# Tuning a nanobody against a PemK/MazF family toxin

The target was a PemK/MazF family toxin from a type II toxin-antitoxin system of Mobiluncus mulieris, and the binder was a nanobody (VHH).

Target sequence: MTPTKGREQNGRRPVLVISAAQYHDIIDALAIVVPISTTDRGWPNHIRLTDLARSSWAMTEQPRTIAQQRLKARIGTATPEELAQVLSWVIDFISL

Starting nanobody: QVQLQESGGGLVQAGGSLRLSCAASGRTSSKYSMGWFRQAPGKEREFVAAILRIGGVTNYADSVKGRFTISRDNAKNTVYLQMNSLKPEDTAVYYCAAGRHFAGTESPDYWGQGTQVTVSS

Co-folded model of the target and the binder:
């Protein structure tokens, strides 16, 4: 799965899908995402994203699993560099 | 316990450059994520730049991106902030910070005493 920015069904909140296509091939009902905010809170771990209508930041402290059917619309595509940065910050939170 | 000591602050004219250094005790620079925050009078402390403990991945506040560069020298246990194209709005006390994880402006566990940077027009 390409790095996809989408909108979650009930919250209308944009999310960045961080799970790989291989994950989806095996676990076809789920996606791992981080939420996207249009408010710059100035946090070190909030990563600026481009290719969106509004200024946006990925909140890397909040990874979560959602049902894939809750992803309703693609609103952009993260660059490989943006995805790598987001992944590095998420991994840092779960590393010893 | 981690001790952090900033140096390199001073008075500089707009358009100029300064390099801040943060010397850390022990092997801190390789064990912790490190970063720089700043606080101007009457304003809340704000994030400037961070470098992760693993992989050296960085992030910057939008207001400094492209002008400031954070770097780390683990052999010297020191983190640097190279500040170019300085503007009067960069005037603040700059704090070095360290922690296992950075989330929010108060998440770092250890803070230096701060060094003043003043940018005149």
């Amino acid at each position: 799965m390409t790095p996809t920015k989408g909108r979650e069904q009930n919250g209308r909140r944009p999310v960045l899908v961080i799970s790989a296509a291989q994950y989806h091939d095996i676990i076809d009902a789920l996606a791992i995402v981080v939420p996207i905010s249009t408010t710059d809170r100035g946090w070190p771990n909030h990563i600026r994203l481009t290719d969106l209508a509004r200024s946006s930041w990925a909140m890397t402290e909040q990874p979560r699993t959602i049902a894939q059917q809750r992803l309703k619309a693609r609103i952009g595509t993260a660059t490989p560099e943006e995805l790598a940065q987001v992944l590095s910050w998420v991994i840092d939170f779960i590393s010893l | 316990q981690v001790q952090l000591q900033e140096s390199g602050g001073g008075l500089v004219q707009a358009g100029g450059s300064l390099r801040l250094s943060c010397a850390a005790s022990g092997r801190t620079s390789s064990k912790y994520s490190m970063g720089w925050f700043r606080q101007a009078p009457g304003k809340e402390r704000e994030f400037v730049a961070a470098i992760l403990r693993i992989g050296g991945v960085t992030n910057y506040a939008d207001s400094v991106k492209g002008r400031f560069t954070i770097s780390r020298d683990n052999a010297k246990n020191t983190v640097y902030l190279q500040m170019n194209s300085l503007k009067p709005e960069d005037t603040a006390v700059y704090y070095c910070a360290a922690g296992r994880h950075f989330a929010g402006t108060e998440s770092p566990d250890y803070w230096g005493q701060g060094t003043q940077v003043t940018v005149s027009s």

All structures and outcomes here came from computer predictions, and real binding may differ. Residues are numbered sequentially along each chain, without an antibody numbering scheme.

The site combined the target's helical residues Q85, S88, W89, D92 and F93, its tail at S95 and L96, and a loop and strand running from D40 to R48. The nanobody's CDR2 lay along the helix, CDR3 touched the target's P44, W89, D92 and F93, and the framework met the loop. Each round mutated the reference, meaning the best nanobody so far.

## Round 1: S33N/V57T/H101R

S33 in CDR1 only grazed the target's D92, and V57 in CDR2 rested on S88. H101 in CDR3 hydrogen-bonded to D92 and packed against F93.

The variant scored above the starting design and became the reference. N33 hydrogen-bonded to D92, while T57 packed against Q85 and S88 and hydrogen-bonded to the latter. R101 reached the backbone of the target's D92, F93 and S95. Arginine suits the exposed carbonyls at a helix end, though any of the three mutations could have driven the gain.

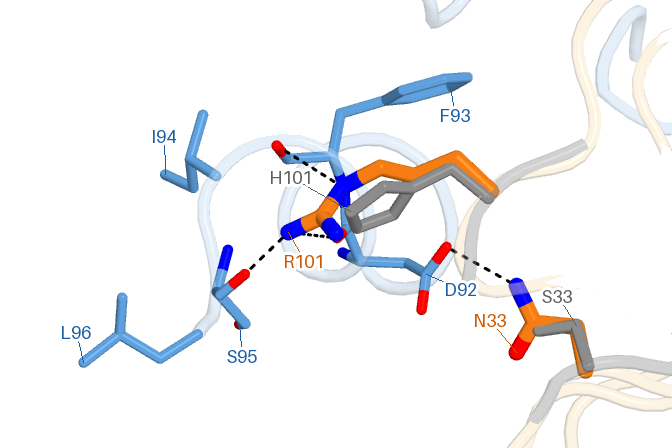
H101R and S33N near the target's D92, F93 and S95, with old side chains in gray, new ones in orange and target residues in blue. The close-ups each come from a single predicted structure, whose polar contacts are dashed; the text counts only contacts that most of the models share.

## Round 2: N33H/R53T/T57Q

N33 and T57 held hydrogen bonds to the target's D92 and S88. R53 in CDR2 formed a salt bridge with D92 and bonded to the backbone of L96.

This combination fell far below the reference, and the model could not place it reliably on the target. Disturbing three polar contact points at once may have been too much, but their individual costs were unknown.

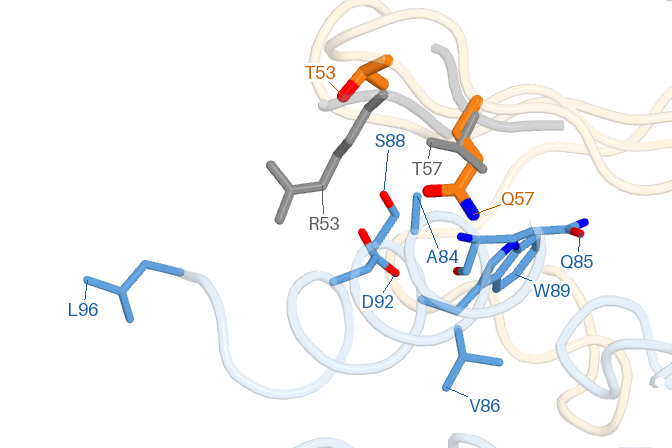
R53T and T57Q, laid onto the reference pose, near the target's Q85, S88, D92 and L96.

## Round 3: I54T/N59I/F102I

In CDR2, I54 brushed the target's S95, while N59 hydrogen-bonded to Q85 and the backbone of P44 and H46, and packed against I47 and W89. F102 in CDR3 lay against P44 and W89.

The result scored far below the reference, with no trustworthy docked structure. An isoleucine side chain cannot make asparagine's hydrogen bonds, which made N59I a plausible but unproven culprit.

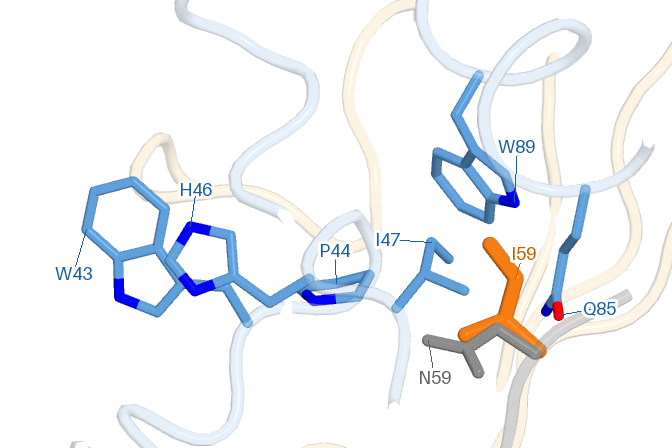
N59I, laid onto the reference pose, among the target's P44, H46, I47, Q85 and W89.

## Round 4: I54R

This mutation changed I54 alone, at its faint contact with the target's S95.

It scored above the reference and was carried forward. R54 hydrogen-bonded to the backbone of the target's L96, while the nanobody's R100 lost a bond it had made there since round 1. A long, positive side chain probably suited this polar chain end better than isoleucine did.

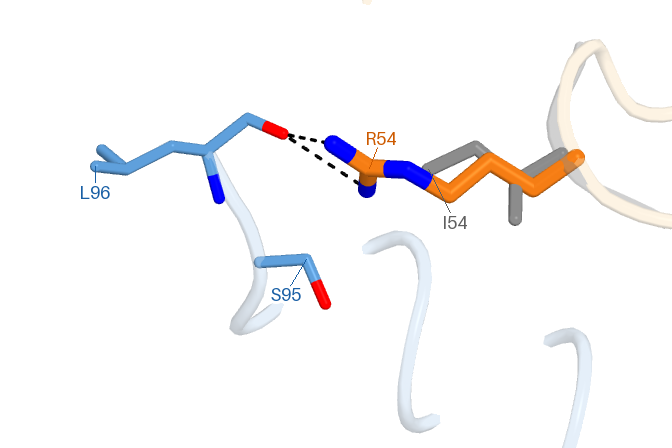
I54R beside the target's S95 and L96.

## Round 5: G99A/A103L/T105L

All three mutations were in CDR3. G99 had no consistent contact with the target, A103 packed against its W43 and F93, and T105 skimmed G42.

Scoring above the reference, the trio took its place. L103 kept both aromatic contacts and added the target's E61, and the backbone of the nanobody's G104 gained a hydrogen bond to N45. A99 still had no lasting contact, L105 lightly touched R41 through P44, and R53 lost its salt bridge to D92. Fuller packing at 103 was a likely contributor, though it was not tested separately here.

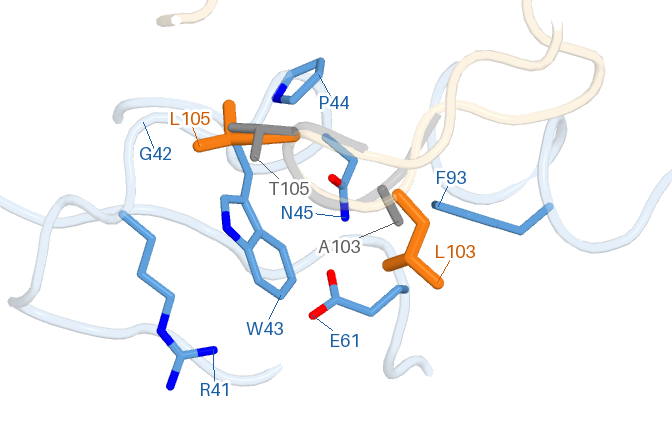
A103L and T105L near the target's R41 to N45, E61 and F93.

## Round 6: G104Y

G104 in CDR3 met the target's N45 through a backbone hydrogen bond.

Tyrosine here scored far below the reference. It packed against the target's W43, but the bond to N45 disappeared. Glycine may have allowed a backbone shape or close approach that a bulky residue could not.

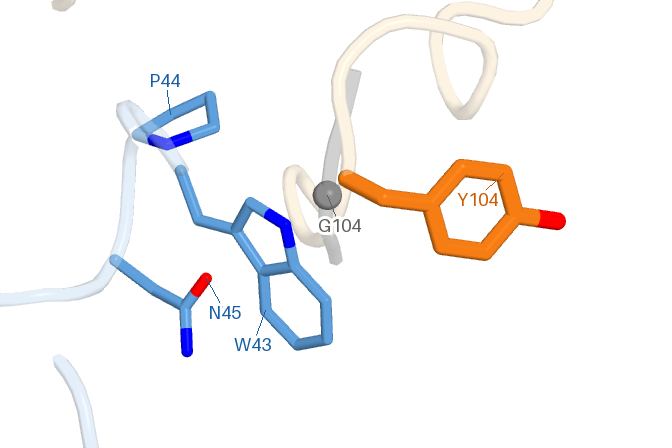
G104Y beside the target's W43, P44 and N45.

## Round 7: L52A

L52 in CDR2 sat against the target's helix, touching S88, W89 and D92.

The mutation dropped the design far below the reference. A52 barely reached D92, and the nanobody's N59 lost its contacts with Q85 and W89. R53 traded its bond to L96 for the old salt bridge with D92. Leucine's bulk seemed to seat the surrounding loop as well as cover the helix.

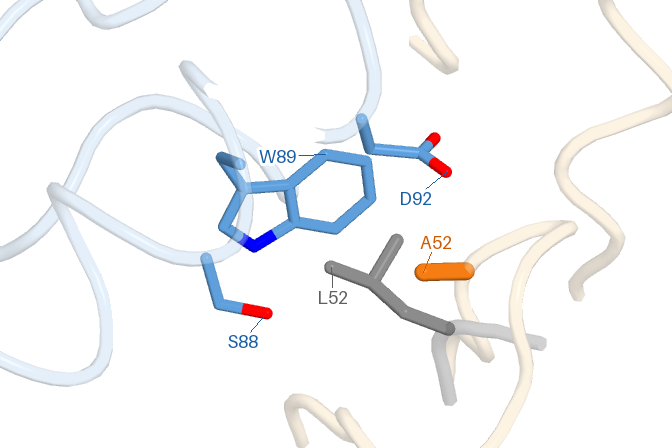
L52A facing the target's S88, W89 and D92.

## Round 8: L52F/L103A/L105T

L52 again changed at its contact with the target's S88, W89 and D92. L103, packed against W43, E61 and F93, and L105, lightly touching the target's loop, returned to their starting identities.

The variant landed far below the reference, and its placement was uncertain. Both reversions had been present in earlier references, which cast suspicion on F52 without isolating it.

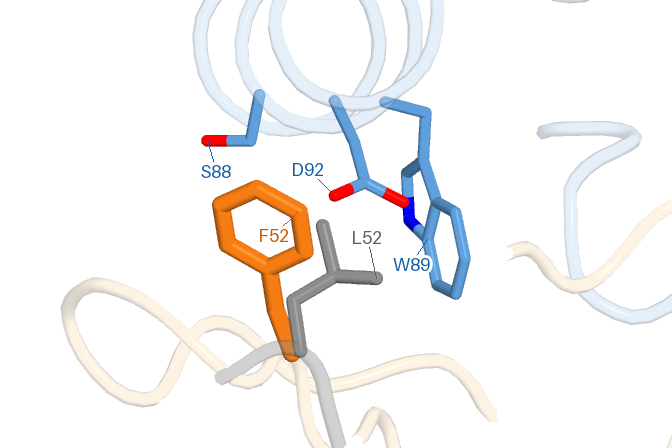
L52F near the target's S88, W89 and D92.

## Round 9: R54K/F102I/L103Q

R54 bonded to the backbone of the target's L96. F102 packed against P44 and W89, and L103 against W43, E61 and F93.

Together these scored far below the reference. Yet each new residue kept its predecessor's partners, so the contacts did not explain the drop. Losing an aromatic ring or putting a polar amide against hydrophobic surface might have mattered.

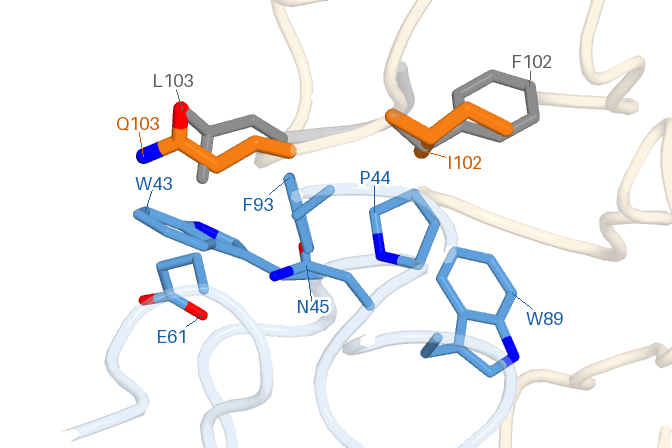
F102I and L103Q near the target's W43, P44, E61, W89 and F93.

## Round 10: R101S

R101 hydrogen-bonded to the backbone of the target's D92 and S95 and packed against D92 and F93.

With serine, the design scored far below the reference. S101 made no stable contact, and the nanobody's R53 also let go of the target's L96. Serine was probably too short to reach the end of the helix.

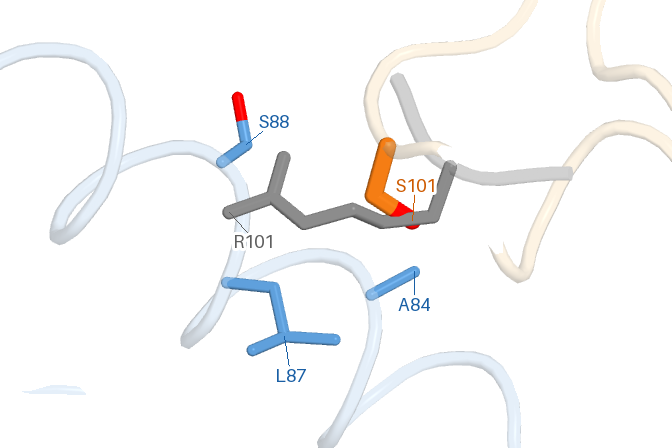
R101S, with the old binder laid onto the new pose, shown with the target's A84, L87 and S88.

## Round 11: L52F

This time L52, lying against the target's S88, W89 and D92, changed by itself.

Phenylalanine came in far below the reference. It touched the same residues, but the nanobody's R53 lost its bond to L96 and R101 stopped packing against D92. The larger ring may have nudged its neighbours out of place. Taken with L52A, this suggested a space sized for leucine.

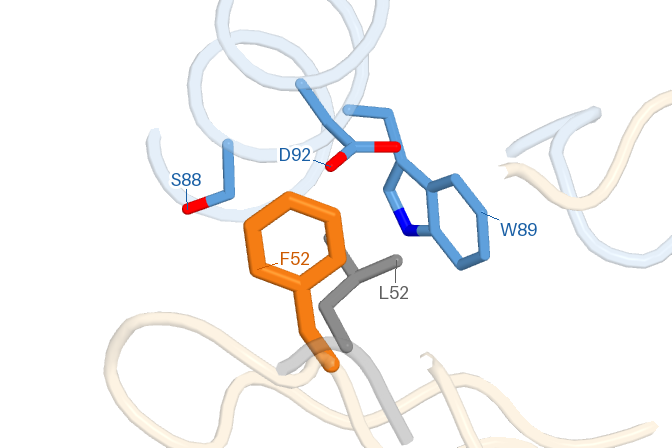
L52F against the target's S88, W89 and D92.

## Round 12: A50R

A50 in CDR2 packed its methyl group against the target's W89.

The arginine variant scored far below the reference and had no dependable binding pose. A long, charged side chain probably could not fit this close hydrophobic contact.

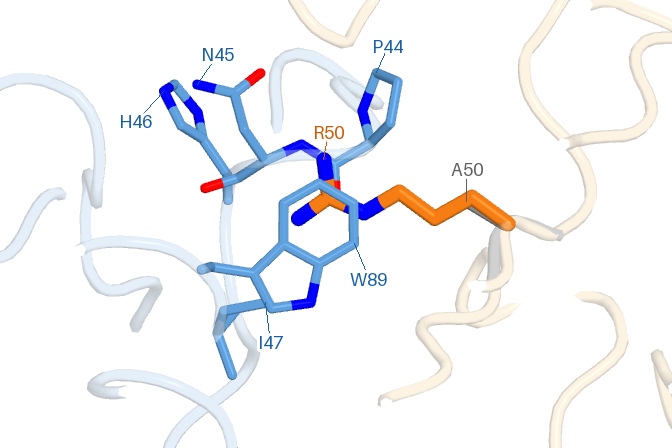
A50R, laid onto the reference pose, near the target's P44, I47 and W89.

## Round 13: N59I/R101T/F102I

N59 linked the target's P44, H46 and I47 with Q85 and W89. R101 held the end of the helix, and F102 covered P44 and W89.

This set also scored far below the reference, leaving the docking unresolved. Shortening 101 had been costly in round 10 and may have been again, but the other mutations could have contributed.

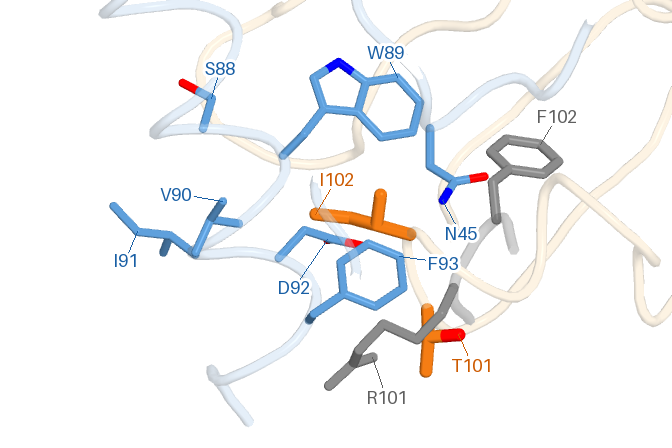
R101T and F102I, laid onto the reference pose, near the target's W89, D92 and F93.

## Round 14: L103G

L103 lay against the target's W43, E61 and F93.

Glycine scored below the reference. It only grazed N45 and F93, and the neighbouring G104 lost its bond to N45. The nanobody's R101 gained a bond to the backbone of F93 but stopped packing against D92. Removing the side chain likely left the aromatic patch uncovered and loosened CDR3.

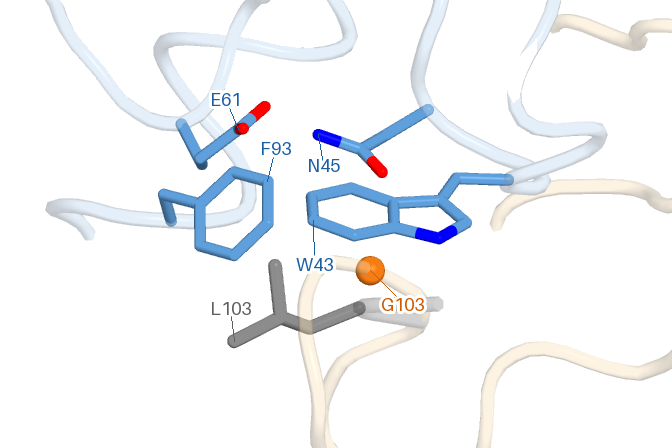
L103G near the target's W43, N45, E61 and F93.

## Round 15: L103V

Valine replaced L103 at the same patch of the target's W43, E61 and F93.

It scored about level with the reference, which stayed in place. V103 kept all three partners, suggesting that a smaller branched hydrophobic side chain was enough.

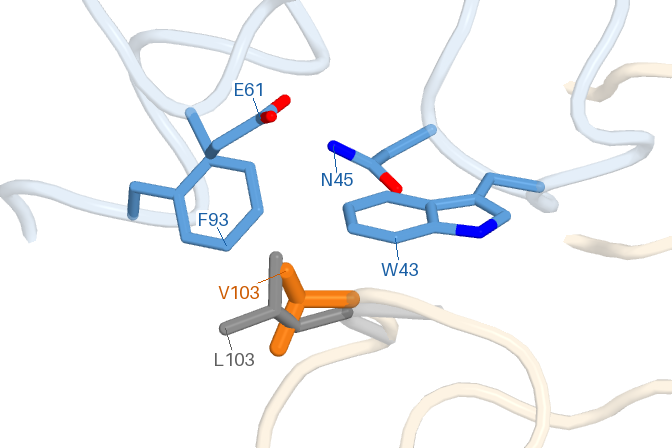
L103V near the target's W43, N45, E61 and F93.

## Round 16: A50L/R53K/G104Y

A50 touched the target's W89, R53 bonded to the backbone of L96, and the backbone of G104 bonded to N45.

The variant scored far below the reference, and no convincing complex emerged. G104Y had caused a large drop alone, so the effects of A50L and R53K remained unclear.

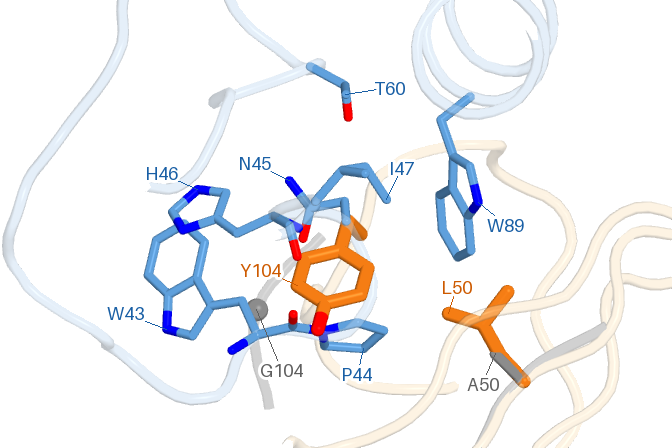
G104Y and A50L, laid onto the reference pose, near the target's W43, N45 and W89.

## What this target wants

The best design came from round 5 and carried S33N/I54R/V57T/G99A/H101R/A103L/T105L. It scored far above the start, with a confidently predicted interface.

Final nanobody: QVQLQESGGGLVQAGGSLRLSCAASGRTSSKYNMGWFRQAPGKEREFVAAILRRGGTTNYADSVKGRFTISRDNAKNTVYLQMNSLKPEDTAVYYCAAARRFLGLESPDYWGQGTQVTVSS

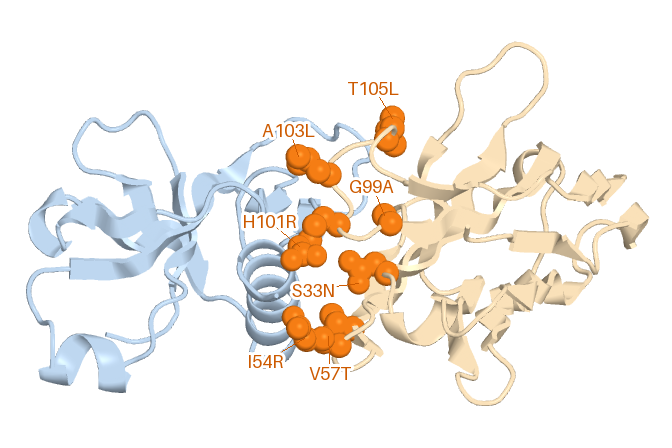
The final complex, with the target in pale blue, the nanobody in pale orange and side chains that differ from the start as orange spheres.

The predictions favored closely fitted hydrophobic packing around the target's W89, using a small alanine at nanobody position 50 and leucine at 52. At 103, leucine or valine suited the patch formed by the target's W43 and F93. F102 covered the target's P44 and W89, though it was never changed alone.

Around that core, the predictions favored arginines at 54 and 101 to reach the backbone of the target's helix end and tail, and glycine at 104 beside its N45. The nanobody's N33, R53, T57 and N59 supplied further hydrogen bonds, but were only tested in combinations.

The changes predicted to be harmful on their own were arginine at 50, alanine or phenylalanine at 52, serine at 101, tyrosine at 104 and, less severely, glycine at 103.